# Recognition of eIF4E2 by a minibinder

The surface covered by the binder on eukaryotic translation initiation factor 4E type 2 (eIF4E2) centred on an exposed strand, bordered by helices and loops. The 69-residue starting design paired its fifth strand with this edge and laid its first strand against a neighbouring loop.

Target sequence: MNVFQVEQFWRFYSHMVRPGDLTGHSDFHLFKEGIKPMWEDDANKNGGKWIIRLRKGLASRCWENLILAMLGEQFMVGEEICGAVVSVRFQEDIISIWNKTASDQATTARIRDTLRRVLNLPPNTIMEYKTHTDSIKDNSSFRNTKITL

Starting binder: QRDRRVLAIGPALDDGDDRPRVFEFESEIERDGVTVSIYRADPNVRAFVISFPDFLRPWVLIITIRLRQ

Backbone model:
């Protein structure tokens, strides 16, 4: 993403509602064109997501940083990134990023490391990975996640 | 051709989350050179699909908002 694209993005985004401005049950999805933001989509069905739970107040800045990293192709994992979601909930907000191949440990590790770098979160922030296969089995995006080291 | 009359979004989240998965096209507006397509699942839930500009490509931004009474 070049300087012109960054300026166009901010001109557009500065007038939009932000995750922190919403109450209740809301979601923001940023997905590649042609990929439905659904576990069952052909691009997602063998994939999974990194999950970051945020106390209230952090989601707007964190989401902005994530969008910029995705537009700027900062993850360096080829075509593995499918999309990202920020989920606005009552007691917390949840950011997740979806990739195509959950079993590709080199890719998932690079995504995790990039997330730590670009999201500017507290250094002890917990990041958990869940496969979409597991989500389909328990009908949940965020429950029963595995601890990542 | 794409069928933009229907938008499908998977279950997003937590236990007991009953957010609608299927939205029907309601209307479309242009704002600052950006097209926003508005989808409805029920009276209280809308999804807003932003399908331009070039700086988002290849990404599509979707914002789902629960409207409160």
């Amino acid at each position: 993403m070049n300087v012109f694209q960054v300026e166009q993005f901010w001109r557009f985004y500065s007038h939009m509602v932000r995750p922190g401005d919403l109450t209740g049950h809301s979601d923001f999805h940023l997905f590649k064109e042609g990929i439905k933001p659904m576990w069952e989509d052909d691009a997602n069905k063998n994939g999974g997501k990194w999950i970051i739970r945020l106390r209230k107040g952090l989601a707007s800045r964190c989401w902005e940083n994530l969008i910029l990293a995705m537009l700027g192709e900062q993850f360096m994992v080829g075509e593995e990134i499918c999309g990202a979601v920020v989920s606005v909930r009552f007691q917390e907000d949840i950011i997740s990023i979806w990739n195509k191949t959950a079993s590709d440990q080199a890719t998932t590790a690079r995504i995790r490391d990039t997330l730590r770098r670009v999201l500017n979160l507290p250094p002890n922030t917990i990041m958990e990975y869940k496969t979409h296969t597991d989500s389909i089995k328990d009908n949940s995006s965020f429950r029963n996640t595995k601890i990542t080291l | 051709q794409r069928d933009r009359r229907v938008l499908a979004i998977g279950p997003a989240l937590d236990d007991g989350d009953d957010r609608p998965r299927v939205f029907e096209f309601e209307s479309e507006i242009e704002r600052d050179g950006v097209t926003v397509s508005i989808y409805r699942a029920d009276p209280n839930v809308r999804a807003f699909v932003i399908s331009f500009p070039d700086f988002l490509r290849p990404w599509v931004l979707i914002i789902t908002i629960r409207l409160r009474q």

All structures and binding outcomes here were computed predictions, never measured in an assay. Each mutant of the binder was compared with the reference, the best design so far, and its mutations were carried forward only if it became the new reference.

## Valine 60 to methionine, leucine 61 to histidine, isoleucine 63 to phenylalanine

In the pairing strand, Val60 hydrogen-bonded to the backbone of target Phe31, Leu61 lay against target Met16 and Leu30, and Ile63 against target Phe28. The prediction was a sharp fall in binding. No reliable pose emerged, so contacts offered no explanation, although polar histidine plausibly suited that greasy patch poorly.

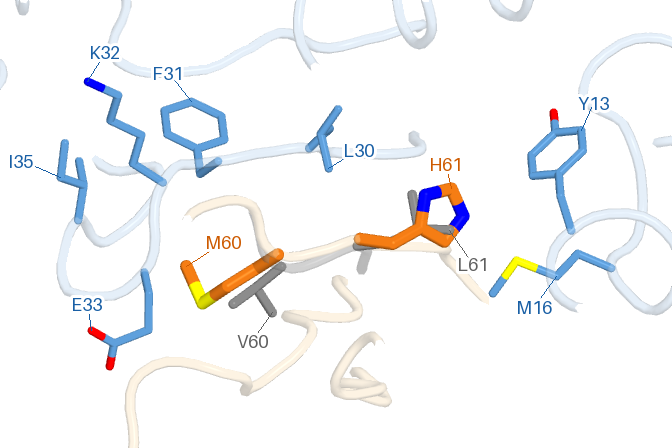
Valine 60 to methionine and leucine 61 to histidine near target Met16, Leu30 and Phe31, with old side chains gray, new ones orange and target residues blue. Throughout, dashed lines are the polar contacts of just the one model drawn; a bond that most other predictions lack is treated as absent in the text.

## Aspartate 14 to alanine, aspartate 17 to serine, phenylalanine 55 to methionine

Among these loop residues, Asp14 grazed target Arg89, Asp17 hydrogen-bonded to target His25, and Phe55 rested on target Gln5, Gln8 and Phe9. The mutant was predicted to roughly preserve affinity. Ala14 and Ser17 made no lasting contact and Met55 kept only Gln5, suggesting that the lost interactions mattered little in this pose.

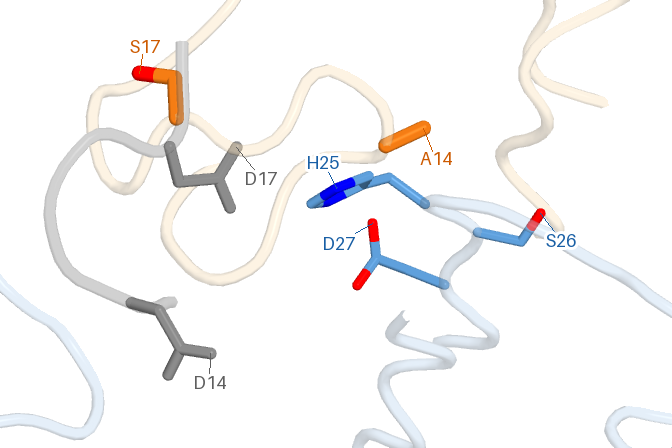
Aspartate 14 to alanine and aspartate 17 to serine near target His25 and Asp27, with the old binder overlaid on the new pose.

## Serine 51 to histidine, proline 58 to aspartate, threonine 64 to valine, isoleucine 65 to arginine

Ser51 made no steady contact, Pro58 and Thr64 bonded to the backbones of target Glu33 and Asp27 respectively, and Ile65 brushed target Leu22. The computed verdict was improved binding, and this mutant became the reference. Both backbone bonds survived, His51 stayed free, and Arg65 settled against Leu22. Valine's affinity for strand conformations may have helped, but no mutation was tested alone.

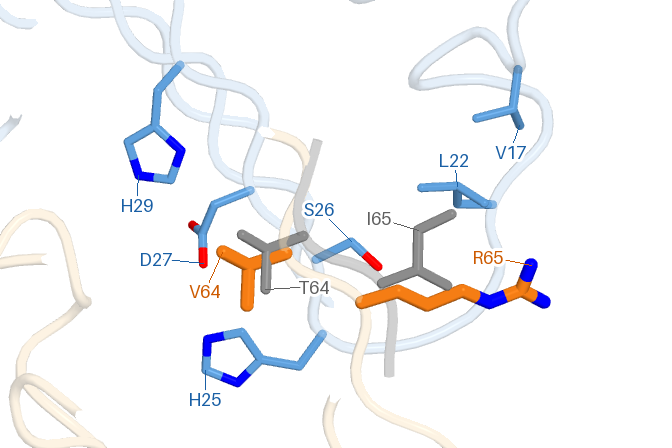
Threonine 64 to valine and isoleucine 65 to arginine beside target Leu22, Ser26 and Asp27.

## Arginine 19 to asparagine, phenylalanine 52 to methionine, valine 60 to phenylalanine

Arg19, in the second strand, now had no steady partner. Phe52 touched target Phe12 and Met16, and Val60 touched target Glu33. In the model, these mutations made the binder neither tighter nor looser. Asn19 bonded to target Asp27 and Phe60 spread from target Phe31 to Pro37, but Met52 lost Met16 and binder Ile62 lost a hydrogen bond. Gains and losses perhaps cancelled.

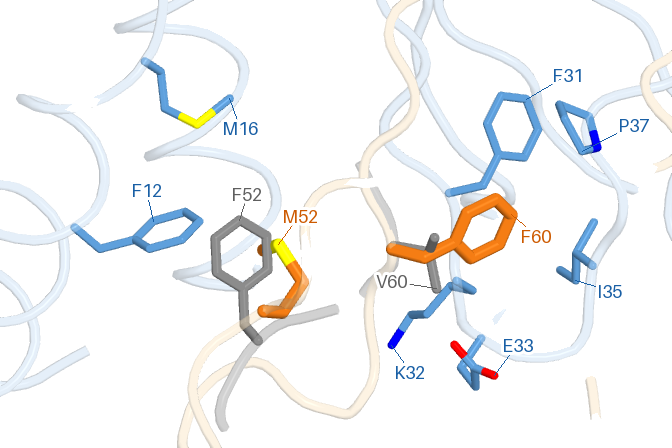
Valine 60 to phenylalanine and phenylalanine 52 to methionine with target Phe12, Phe31 and Pro37.

## Leucine 7 to tyrosine, phenylalanine 55 to glutamate, arginine 68 to proline

Leu7, in the first strand, and Arg68, in the tail, had no steady contacts, while Phe55 lay on target Gln5 and Gln8. Swapping in the new residues was expected to give a stronger binder, which became the reference. The pose shifted: Tyr7 reached target Lys36 and Met38, and binder Ile9 gained hydrogen bonds to target His29 and Pro37. With Glu55 only grazing the helix and Pro68 free, a better-seated first strand seemed the likeliest reason.

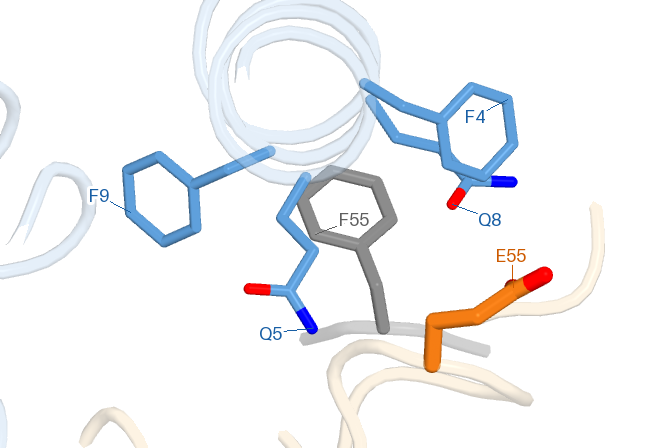
Phenylalanine 55 to glutamate beside target Phe4, Gln5 and Gln8.

## Tyrosine 7 to leucine, aspartate 58 to proline, valine 64 to threonine, arginine 65 to isoleucine

These mutations restored starting residues. Tyr7 had covered target Lys36 and Met38, Arg65 had touched target Leu22, and Asp58 and Val64 had made backbone bonds. Predicted binding went steeply down. Those backbone bonds persisted, but Leu7 lost contact, Ile65 only brushed the surface, and binder Ile9 gave up its new hydrogen bonds as the pose moved. The first strand had apparently lost its seat.

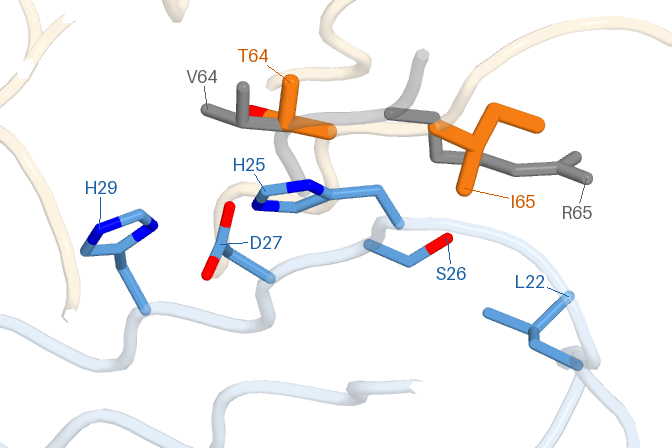
Valine 64 to threonine and arginine 65 to isoleucine near target Leu22 and Asp27.

## Proline 11 to valine, aspartate 18 to leucine, proline 53 to leucine, valine 60 to threonine

Pro11 touched target His25, Asp18 formed a salt bridge with target Arg89, Pro53 touched target Phe12, and Val60 lay against target Glu33. Compared with the reference, the mutant was predicted to reduce affinity greatly. Thr60 gained a hydrogen bond to Glu33, but Val11 and Leu53 disengaged. Uncharged Leu18 could not pair with Arg89, probably contributing to the loss.

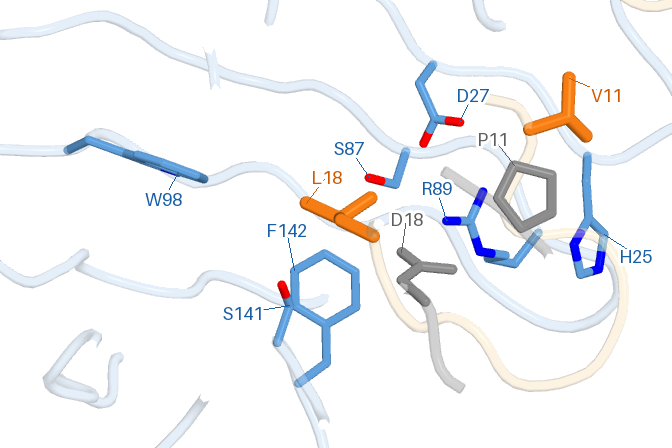
Aspartate 18 to leucine and proline 11 to valine near target His25, Arg89 and Ser141.

## Leucine 13 to glutamate, proline 53 to glycine, glutamate 55 to phenylalanine

In the binder's loops, Leu13 had no steady partner, Pro53 touched target Phe12, and Glu55 skimmed the helix around target Gln5. The modelled verdict was improved binding, making this the reference. Glu13 and Gly53 made no steady contact, while Phe55 lay on target Gln8 and bonded through its backbone to Gln5. Binder Leu56 reached target Leu71. Flexible glycine may have let the loop settle differently.

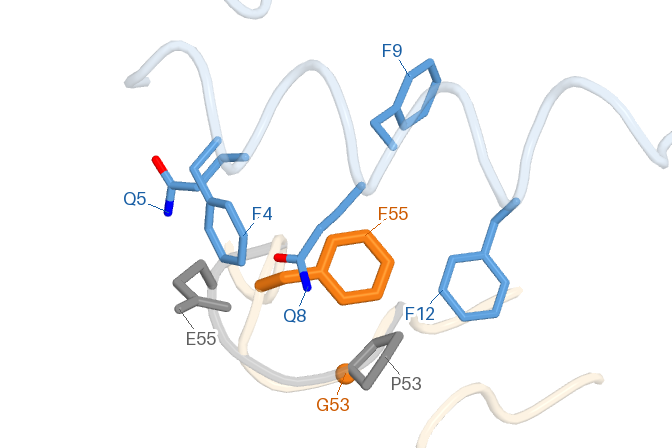
Glutamate 55 to phenylalanine and proline 53 to glycine beside target Gln5, Gln8 and Phe12.

## Arginine 19 to histidine, isoleucine 62 to phenylalanine, valine 64 to asparagine

Arg19 now bonded to target Asn139, Ile62 lay on target His29 and Pro37, and Val64 paired with target Asp27. By prediction, the mutations made a far looser binder. His19 lost its partner, while Phe62 and Asn64 kept the old contacts. Asparagine's poor fit to strands might have contributed, but the contacts hardly explained so large a drop.

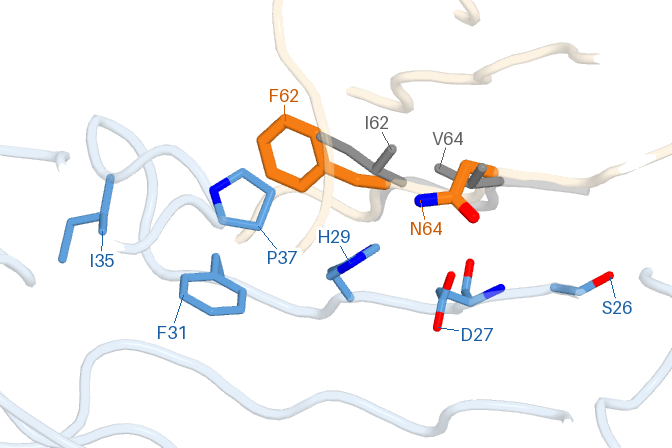
Isoleucine 62 to phenylalanine and valine 64 to asparagine along target Asp27, His29 and Pro37.

## Aspartate 17 to glycine, isoleucine 62 to leucine, arginine 65 to tyrosine

Asp17 now hydrogen-bonded to the target loop from Ser140 to Phe142 and formed a salt bridge with target Arg143. Ile62 touched target His29 and Pro37, and Arg65 grazed target Leu22. The substitutions were expected to leave a weaker binder. The pose shifted, Tyr65 packed against Leu22, and Leu62 lost Pro37. Gly17 abandoned the polar network, a likely cost that had not applied when serine was tried in the earlier pose.

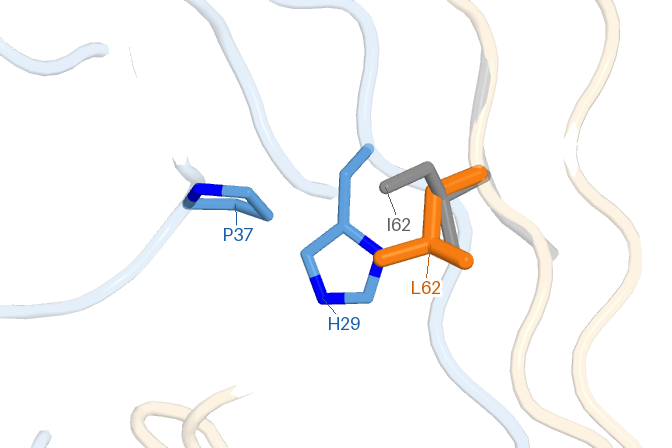
Isoleucine 62 to leucine beside target His29 and Pro37.

## Proline 11 to alanine, aspartate 17 to tyrosine, valine 64 to histidine

Pro11 nestled against target His25 to Asp27 and Arg89, Asp17 held the target's Ser140 loop, and Val64 paired with target Asp27. Computed binding was markedly down. In a shifted pose, His64 kept its backbone bond, Ala11 made only glancing contact, and Tyr17 lay on His25. A bulky neutral ring presumably could not replace the carboxylate beside target Arg143.

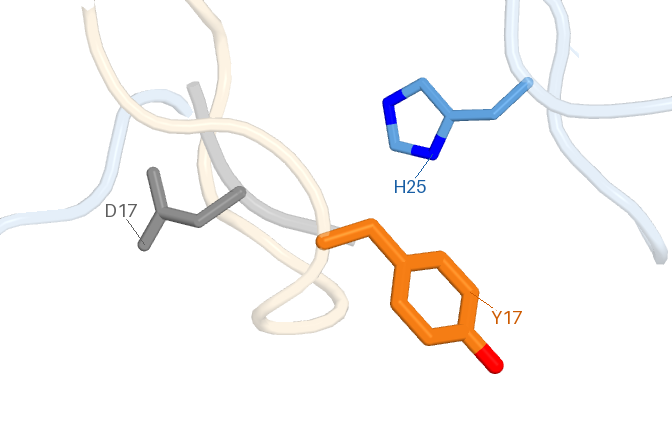
Aspartate 17 to tyrosine near target His25, with the old binder overlaid on the new pose.

## Alanine 8 to serine, phenylalanine 52 to leucine, leucine 56 to phenylalanine

Ala8 touched target Pro37, Phe52 touched target Phe9, and Leu56 lay among target Met1, Phe9 and Leu71. This combination was predicted to reduce affinity. Phe56 added target Gln5, but Ser8 and Leu52 only skimmed the surface. The pose moved and binder Tyr7 lost its partners, so looser nonpolar packing may have been responsible.

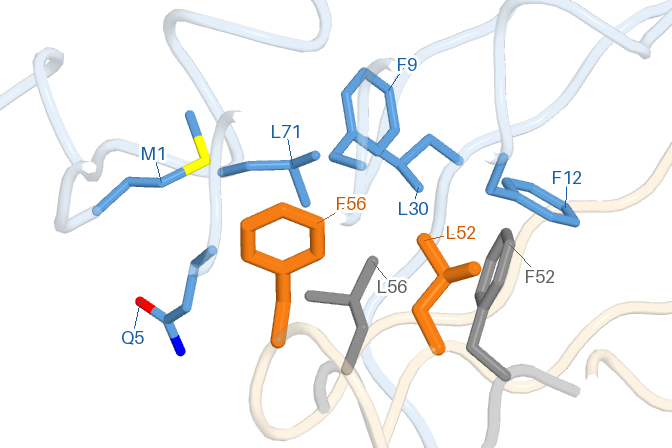
Leucine 56 to phenylalanine and phenylalanine 52 to leucine near target Met1, Phe9 and Leu71.

## Glycine 10 to tyrosine, leucine 61 to tyrosine, isoleucine 62 to phenylalanine

Gly10 grazed target Asp27, Leu61 covered target Met16 and Leu30, and Ile62 touched target His29 and Pro37. The predicted verdict was reduced binding. Yet Tyr10 reached target His25, and Tyr61 made wider contact, including a hydrogen bond to target Trp63. Phe62 and binder Ile9 each lost a bond to His29, suggesting that the added bulk disturbed the fit of the strands.

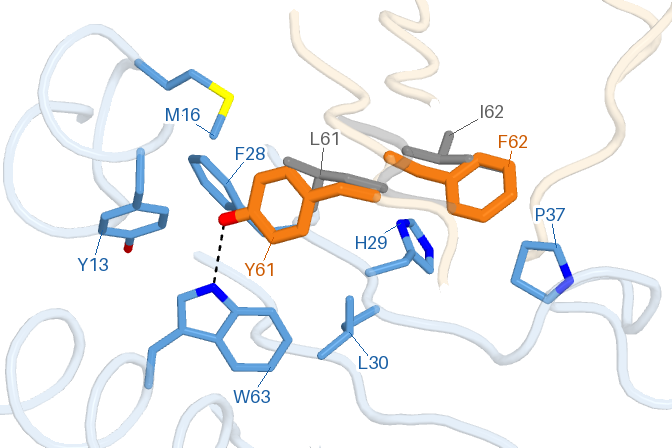
Leucine 61 to tyrosine and isoleucine 62 to phenylalanine among target Met16, His29 and Trp63.

## Aspartate 18 to glutamate, arginine 19 to isoleucine, isoleucine 63 to alanine

Asp18 bonded to target Ser87, Arg89 and Ser141, Arg19 to target Asn139, and Ile63 lay on target Phe28. The model rated the mutant a much looser binder. Ala63 still touched Phe28, but Glu18 and Ile19 retained only glancing contacts. Glutamate kept the charge without the salt bridge, hinting that side-chain length mattered too.

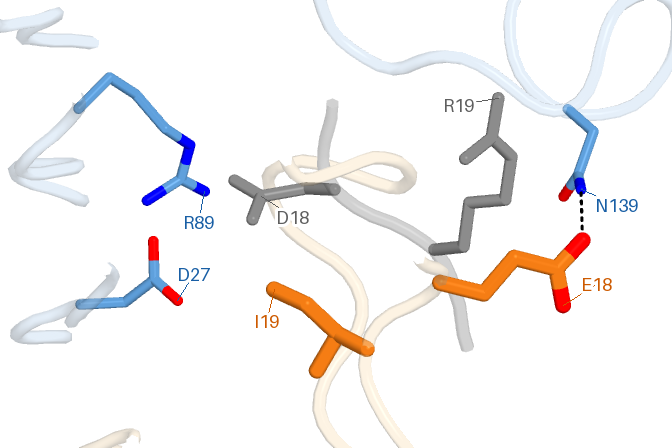
Aspartate 18 to glutamate and arginine 19 to isoleucine near target Arg89 and Asn139, with the old binder overlaid on the new pose.

## Alanine 12 to glutamate, leucine 56 to phenylalanine, leucine 61 to asparagine

Ala12 brushed target His25, Leu56 touched target Met1, Phe9 and Leu71, and Leu61 covered target Met16 and Leu30. Swapping these was expected to yield a weaker binder. Glu12 made no steady contact, Phe56 lost Met1, and Asn61 scarcely reached its patch. Like histidine and tyrosine before it, asparagine brought a polar group to a site that seemed to prefer plain hydrocarbon.

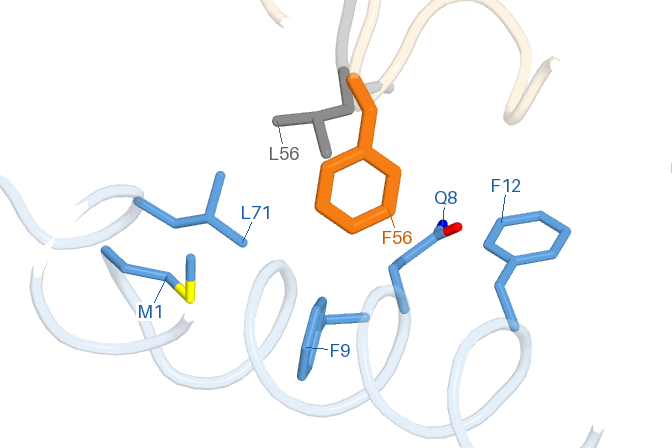
Leucine 56 to phenylalanine beside target Met1, Phe9 and Leu71.

## Tyrosine 7 to alanine, phenylalanine 55 to valine, arginine 65 to phenylalanine

Tyr7 lay on target Lys36 and Met38, Phe55 on target Gln8, and Arg65 grazed target Leu22. The forecast was a large drop in binding. Val55 and Phe65 both found packing partners, but Ala7 only brushed Met38, the pose shifted, and binder Ile9 lost its backbone bond to target Pro37. Again, the broad ring at position 7 appeared to have steadied the first strand.

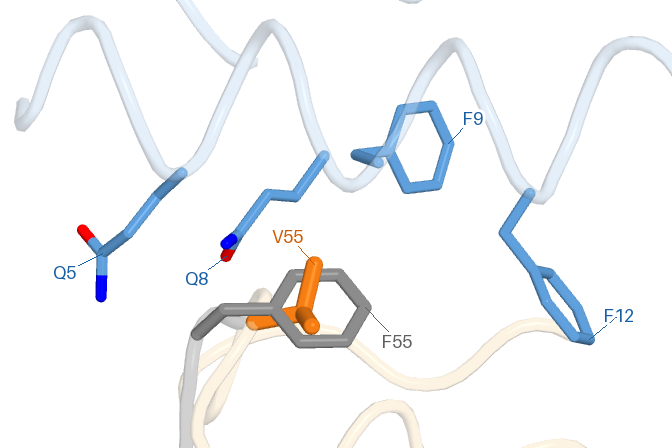
Phenylalanine 55 to valine beside target Gln5, Gln8 and Phe9.

## Arginine 19 to lysine, arginine 57 to glutamate, isoleucine 63 to leucine, arginine 65 to tyrosine

Arg19 bonded to target Asn139, Ile63 touched target Phe28, and Arg57 and Arg65 grazed target Glu33 and Leu22 respectively. The mutant was predicted to reduce affinity. Leu63 added target Met16 and Tyr65 packed on Leu22, but Lys19 lost the hydrogen bond and first-strand contacts thinned. Glu57 may also have been repelled by Glu33.

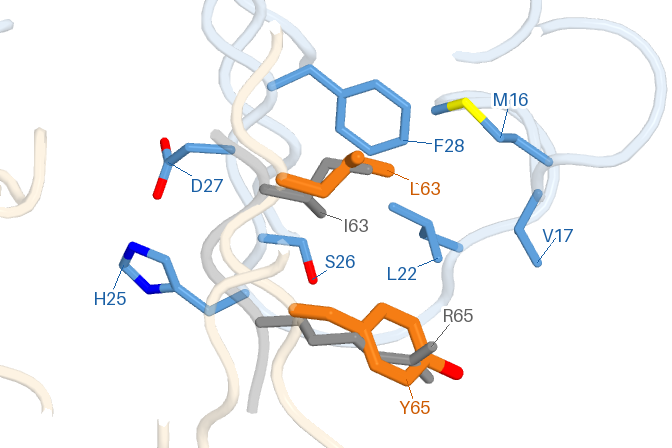
Isoleucine 63 to leucine and arginine 65 to tyrosine near target Met16, Leu22 and Phe28.

## The resulting design

The best design was the mutant that introduced Glu13 and Gly53 and restored Phe55. It also carried Tyr7, His51, Asp58, Val64, Arg65 and Pro68. Its modelled interface was confident, and its predicted binding far exceeded that of the start.

Final binder: QRDRRVYAIGPAEDDGDDRPRVFEFESEIERDGVTVSIYRADPNVRAFVIHFGDFLRDWVLIIVRRLPQ

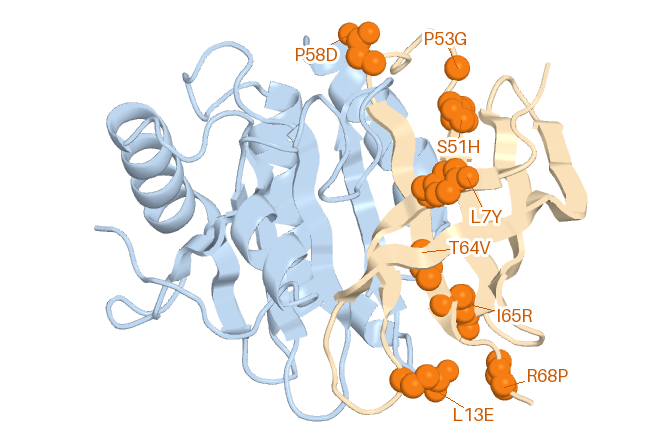
The final complex, with the target pale blue, the binder pale orange and side chains differing from the start as orange spheres.

## What the predictions favoured

The predictions favoured a binder strand, residues 58 to 66, paired backbone to backbone with target His25 to Glu33. Its side chains were largely nonpolar: Trp59, never varied, against target Leu30 to Lys32, Met70 and Leu71; Leu61 on target Met16 and Leu30; and the branched Ile62, Ile63 and Val64. Nearby, binder Phe52, Phe55 and Leu56 covered the target's first helix, though position 55 tolerated methionine early on.

On the other flank, the preferred arrangement placed aromatic Tyr7 on target Lys36 and Met38, bonded Ile9 to target Pro37, and fitted compact Pro11 beside target His25. Short acidic side chains at binder positions 17 and 18 met target Arg143 and Arg89, with Arg19 holding target Asn139.

Because mutations came in groups, these preferences remained inferences. The predictions argued against shrinking Tyr7, placing polar groups at 61 or 64, and replacing either aspartate once engaged. Larger rings often added local contacts without improving predicted binding.